User: Which surface does this minibinder cover? Its target is a putative restriction endonuclease domain-containing protein from the Bacteroidota/Chlorobiota group.

Target: MQIHFEHPLSDAGFAALCQENDTLHIEQNPDGSLLIMSPTGGLSGARNTRIMRYLDEWAEDDGTGIAFDSSTMFRLPNGAHRMPDAAWVQRERYLALTEDERAGFVPLAPDFVIELRSPTDPLHALKHKMNEYVRAGVRLGWLIDPQTETVTTYTPDDPPEVLDRPDRVTANTVVEGFTLPMKRIWDPLGTA

Starting binder: MKIEKGKKKLSLNPGDFKSLSEFRAFIEEFLKENGADNEDLIKFFVQLFFYMPGNDSSFIIIA

Predicted starting complex, target first:
Amino acid sequence: MQIHFEHPLSDAGFAALCQENDTLHIEQNPDGSLLIMSPTGGLSGARNTRIMRYLDEWAEDDGTGIAFDSSTMFRLPNGAHRMPDAAWVQRERYLALTEDERAGFVPLAPDFVIELRSPTDPLHALKHKMNEYVRAGVRLGWLIDPQTETVTTYTPDDPPEVLDRPDRVTANTVVEGFTLPMKRIWDPLGTA
Amino acid sequence: MKIEKGKKKLSLNPGDFKSLSEFRAFIEEFLKENGADNEDLIKFFVQLFFYMPGNDSSFIIIA
């Protein structure tokens, strides 16, 4: 669901609306319009849990950045407010923020994002969002599509690359050496 | 203030409503017709009613 305003909400108005409606997933486009998304389904939640487990474990062992879950709001330089399914930010960039900025909406583009396609997400809308991330300063993005069992890699300097039914995906930049095993993301119940 | 049937599109000015109850009833009908009827969305639109300028500001809902 989208909401377009004649006069966009102030930053304070948007933040208050999000705080008062904390059961809704609300994003804001660069033009000030709102995107209200459906609640996460059970299988998508199980897949997201696996993604966050592997990313956070790697980030802790590596020590150069911080992982964030799907509840984290990022304020992008283009004016958008986005909640990626997973994000990673270089430690120095996050620690350079003020205490208030670290406690609230994070006023930067993450270095790395993962978007997991749910059954209700149009593919063209997610592809558009991935391109927006990269234009806003995200250096690596993965779009994970369980419907086709594909992972699409987004970077600033190259066309998107589609990986067909990978067993694992390894980052060669940004989060270099991070490896995501795909078996339980494709089959979260382990029944195949 | 008009519902466009089959387009899943609604243009609103909160200042066109006599009361919050009238606005709430209108939104509930629109959300129900578009398969988006839930209390969290209704609460959201009720709160949006209070954050909008009451006389010269409108918004468009695309369901």

Expert: It covers a largely hydrophobic patch. The binder's third strand pairs with the target's N-terminal strand, while its second helix lies across target Ile3, Phe5, Leu17, Leu24 and Ile36. Every structure and binding effect here is computed rather than measured.

User: Binder Leu31 touches target Met1, and binder Lys43 hydrogen-bonds to target Glu20's backbone. With L31V and K43H, would you expect a stronger or weaker binder?

Expert: Weaker, by prediction. Val31 loses Met1, and His43 only grazes target Glu20 and Asn21. Both shorter side chains may lack the reach.

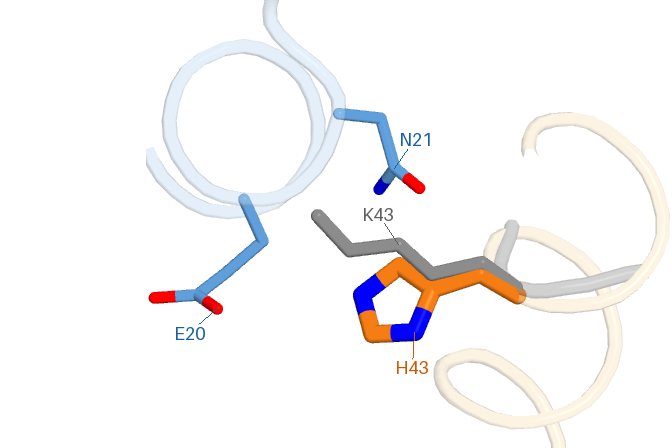
K43H beside target Glu20 and Asn21, with the old side chain gray, the new one orange and target residues blue. Only one of the repeated predictions is pictured each time, with dashes for its possible hydrogen bonds; the description keeps to bonds found in a majority of the models.

User: Next come L48V, F59N, I60F and I62N. Leu48 and Phe59 contact target Ile3 and Phe5; Ile60 and Ile62 pair with target His4 and Gln2. Does predicted binding get worse or better?

Expert: Worse, most likely. Val48 touches target Phe5 and Leu17, but the three strand positions disengage. The pose shifts, and binder Lys2 pairs with His4 instead, apparently a poorer arrangement.

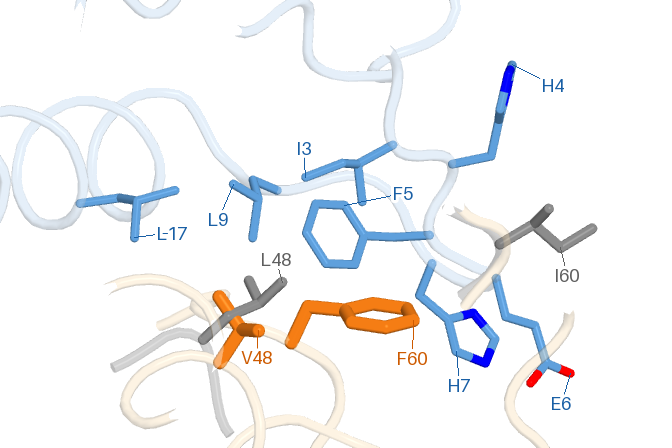
L48V and I60F near target Ile3, His4, Phe5 and Leu17.

User: Phe45 contacts target Met1 and Ile3, Gln47 and Tyr51 meet target Glu20, and Ser58 hydrogen-bonds to target Glu6. Classify the predicted effect of F45L, Q47P, Y51E and S58A: enhancing, neutral or detrimental?

Expert: Strongly detrimental, with no reliable placement of the binder. Proline may disrupt the helix, and Glu51 may repel Glu20.

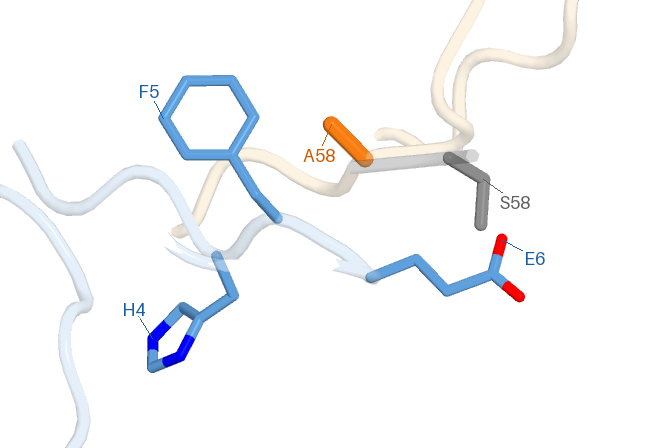
S58A beside target His4, Phe5 and Glu6.

User: Tyr51 lies against target Ala16, Leu17 and Glu20, hydrogen-bonding to the last, and Ile60 pairs with target His4. Is the Y51Q, I60T mutant predicted to bind worse than the incumbent, our best design so far?

Expert: No, better, and it becomes the incumbent. Thr60 keeps the backbone pairing, while Gln51 only brushes target Leu9, Gly13, Ala16 and Leu17. These contacts don't explain the gain.

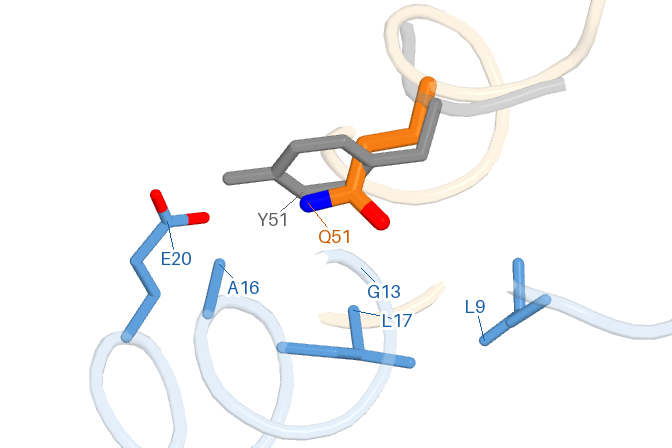
Y51Q among target Leu9, Gly13, Ala16, Leu17 and Glu20.

User: Phe45 and Ile61 touch target Met1, Gln51 skims the target's helix, and Ile62 contacts target Gln2 and His4. Say whether F45L, Q51M, I61V and I62T raise predicted binding.

Expert: They don't; they lower it. Leu45 hardly reaches target Met1 and Ile3, and Thr62 keeps its pairing but loses His4. Val61 adds Ile3, and Met51 stays peripheral. Thinner cover over the target's strand may be the cost.

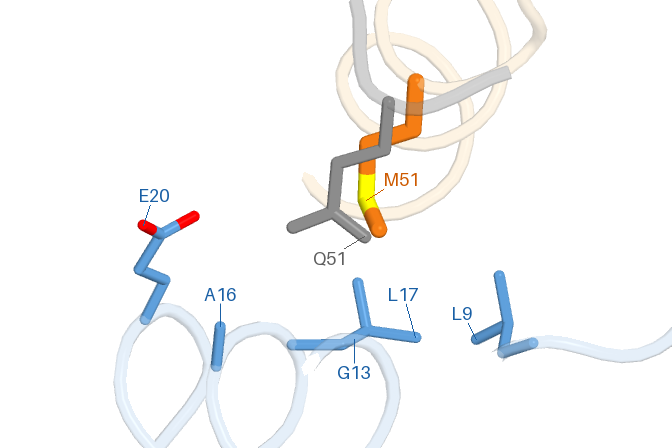
Q51M near target Leu9, Gly13 and Leu17.

User: Consider D40L, L41F, F44L and Q47T. Asp40 hydrogen-bonds to target Thr23, Leu41 touches target Met1, Leu24 and Ile36, Phe44 sits in the hydrophobic center, and Gln47 meets target Glu20 and Asn21. Would you predict a stronger or weaker binder?

Expert: Stronger, so all four are carried forward. Leu40 rests against target Leu24 and Pro39, Phe41 adds target Met37, and Thr47 adds target Leu17. Leu44 gives up target Ile3, Ile26 and Leu34. Broader hydrophobic coverage plausibly compensates, though no substitution is tested alone.

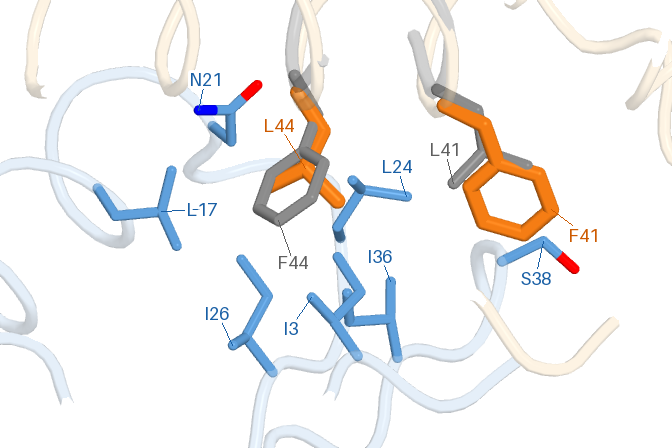
F44L and L41F near target Leu17, Leu24 and Ile36.

User: Leu40 covers target Leu24 and Pro39, while Ser58, Phe59 and Ile62 line the target's strand. Do L40N, S58K, F59T and I62K make modelled binding worse or better?

Expert: Much worse, most likely. Asn40 hydrogen-bonds to target Thr23, but the third strand disengages and binder Lys2 again pairs with target His4. Losing the original pairing probably matters most.

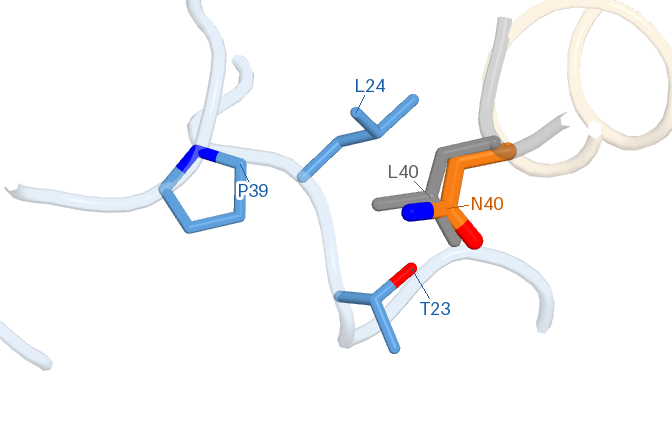
L40N beside target Thr23, Leu24 and Pro39.

User: Leu40, Leu44 and Leu48 cover the hydrophobic patch, and Ser57 grazes target Glu6 and His7. How would you classify L40A, L44E, L48G and S57Y for predicted affinity?

Expert: Severely detrimental, leaving no trustworthy complex. Alanine and glycine likely strip away packing, while Glu44 would bury a charge.

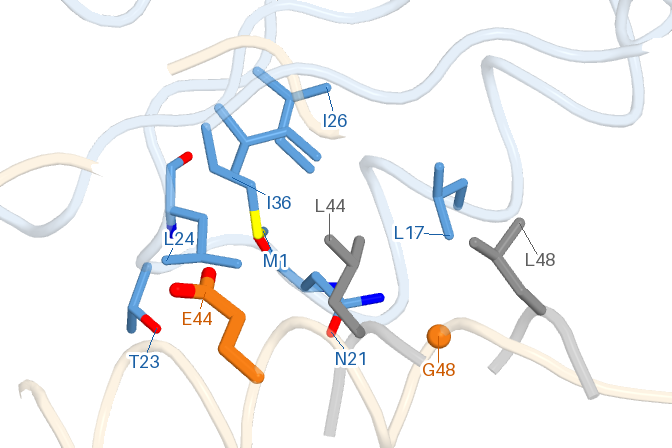
L44E and L48G, overlaid on the earlier design's pose, near target Leu17, Leu24 and Ile36.

User: Leu40 and Leu44 flank target Leu24, Gln51 now hydrogen-bonds to target Gly13's backbone, and Ile62 pairs with target Gln2. Is the L40S, L44D, Q51G, I62H mutant expected to bind worse than the incumbent?

Expert: Yes, far worse, and its position is uncertain. Aspartate probably suits the greasy center poorly, and glycine may loosen the helix.

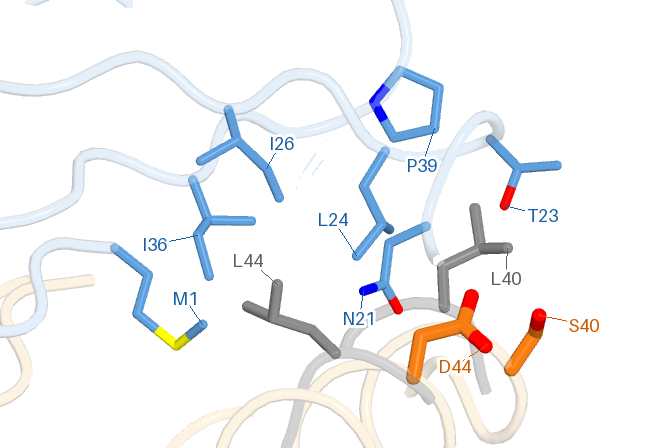
L44D and L40S near target Leu24, Ile36 and Pro39.

User: Leu31 and Ala63 graze target Met1, Phe41 spans target Met1, Leu24, Ile36 and Met37, and Leu44 occupies the center. Do L31F, F41T, L44F and A63M raise predicted binding?

Expert: No, they lower it. Phe31 contacts Met1, Met63 only skims it, and Phe44 regains target Ile3 and Ile26. Thr41, however, keeps just a faint touch on Met1, suggesting that this position needs bulk.

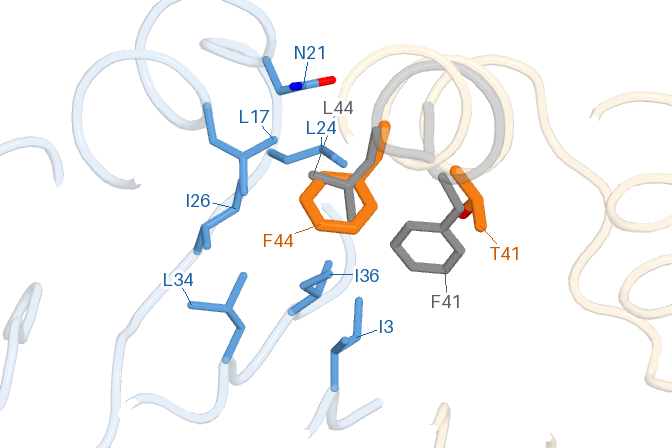
L44F and F41T near target Ile3, Leu24, Ile26 and Ile36.

User: What about F41V, Q51V, S57R and S58H? Phe41 bridges target Met1 and Ile36, Gln51 bonds to target Gly13, and Ser57 and Ser58 meet target Glu6. Stronger or weaker, by prediction?

Expert: Much weaker. Val41 retains only Met1, Val51 loses its hydrogen bond, Arg57 makes no lasting contact, and His58 keeps just the backbone pairing. Lost packing and polar bonds probably add up.

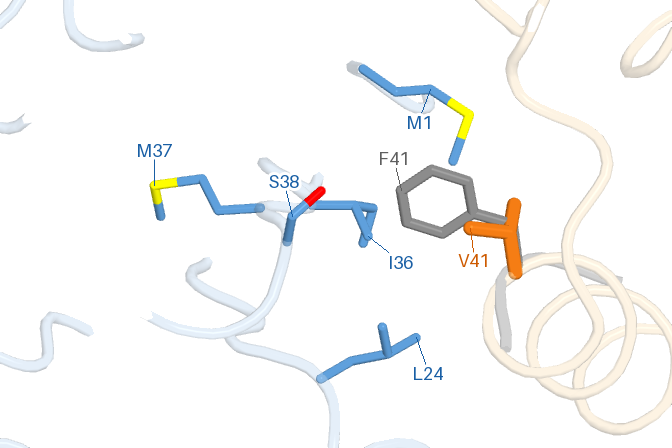
F41V beside target Met1, Leu24, Ile36 and Met37.

User: Asn38 brushes target Ser38, Leu40 and Leu44 contact target Leu24, and Ser58 bonds to target Glu6. Is predicted binding worse or better with N38T, L40F, L44Y and S58D?

Expert: Far worse, most likely, with no dependable pose. Phenylalanine fits at 44, so tyrosine's hydroxyl may be unwelcome there; Asp58 could also repel Glu6.

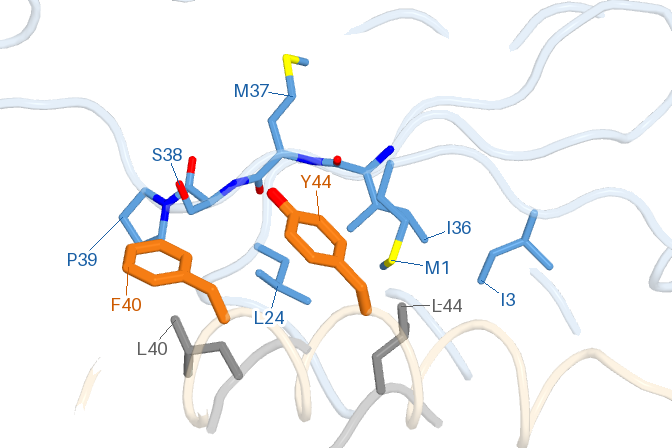
L44Y and L40F, overlaid on the earlier design's pose, near target Leu24, Ile36 and Pro39.

User: Leu44 sits centrally, Phe59 covers target Ile3 and Phe5, and Asp56 and Ala63 skim target Glu6 and Met1, respectively. Are L44N, D56R, F59W and A63P predicted to be enhancing, neutral or detrimental?

Expert: Highly detrimental; the model cannot place the binder convincingly. Asn44 would put a polar group among hydrophobic ones, and Trp59 may crowd the strand.

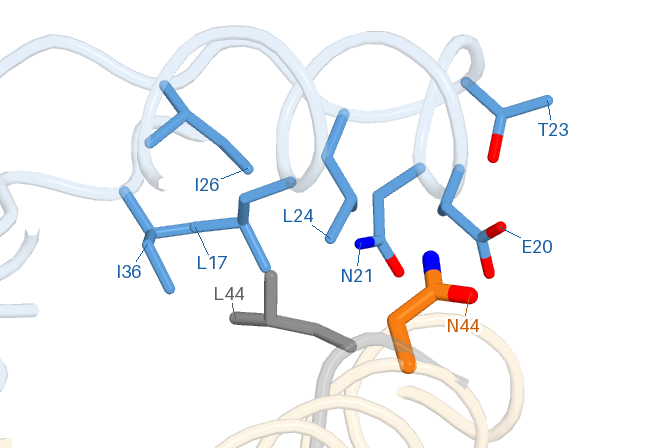
L44N among target Leu17, Asn21, Leu24 and Ile36.

User: Lys8, Ser11 and Val46 have no persistent target contacts, while Phe59 touches target Ile3 and Phe5. Is the K8G, S11T, V46T, F59I mutant predicted to bind worse than the incumbent?

Expert: No, better, and it takes over. Ile59 keeps only Phe5, and the others stay off the interface. Contacts don't account for this, though isoleucine and threonine might stabilize the binder's strands.

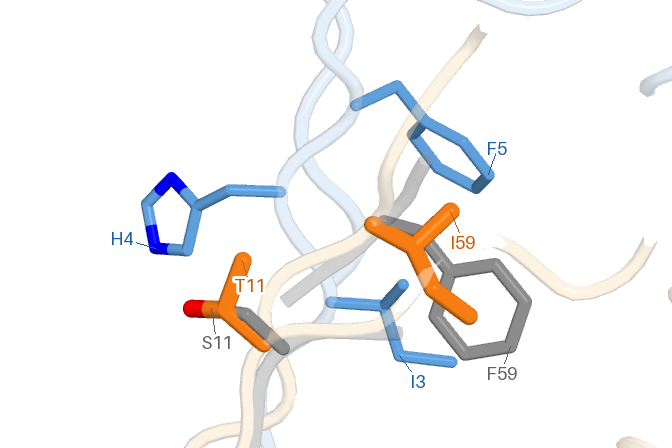
F59I and S11T, shown with target Ile3, His4 and Phe5.

User: Phe45 and Ile61 contact target Met1, Ala63 grazes it, and Thr60 pairs with target His4. Say whether F45W, T60N, I61G and A63M raise computed binding.

Expert: They don't; they lower it sharply, and no credible pose emerges. Asparagine and glycine may weaken the strand, and tryptophan may be too large.

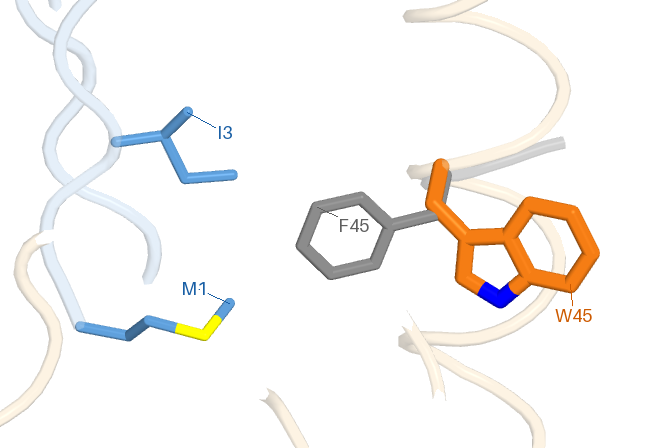
F45W beside target Met1 and Ile3.

User: Which design is best overall, and what does this target want?

Expert: The best carries K8G, S11T, D40L, L41F, F44L, V46T, Q47T, Y51Q, F59I and I60T. It is predicted to bind far better than the start, with a confidently modelled interface.

Final binder: MKIEKGKGKLTLNPGDFKSLSEFRAFIEEFLKENGADNELFIKLFTTLFFQMPGNDSSITIIA

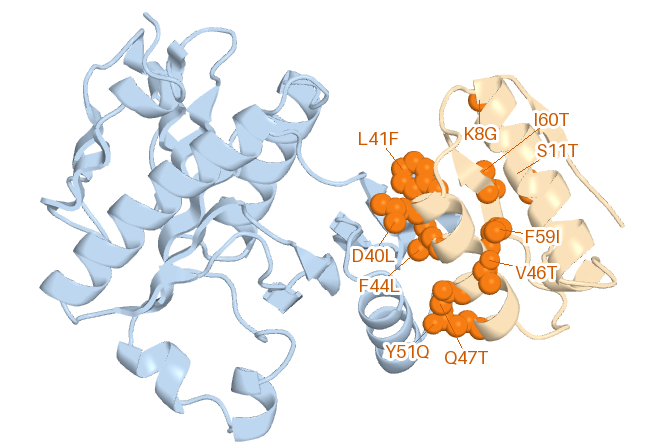
The final complex, with the target pale blue, the binder pale orange and side chains that differ from the start as orange spheres.

Substitutions come in groups, so single-position preferences are inferences. The predictions favor a hydrophobic helix face: binder Leu40, a bulky Phe41 and Leu44 over target Leu24, with Phe45 and Leu48 covering target Met1, Ile3 and Phe5. Around it, binder Lys43, Thr47 and Gln51 supply hydrogen bonds to target Glu20, Asn21 and Gly13.

They also favor intact pairing along target Gln2 to Glu6, with binder Ser58, a hydrophobic residue at 59 and strand-forming residues at 60 to 62. They disfavor polar or charged side chains at 44, small ones at 41, polar ones at 59, and glycine or proline within the interface helix or strand.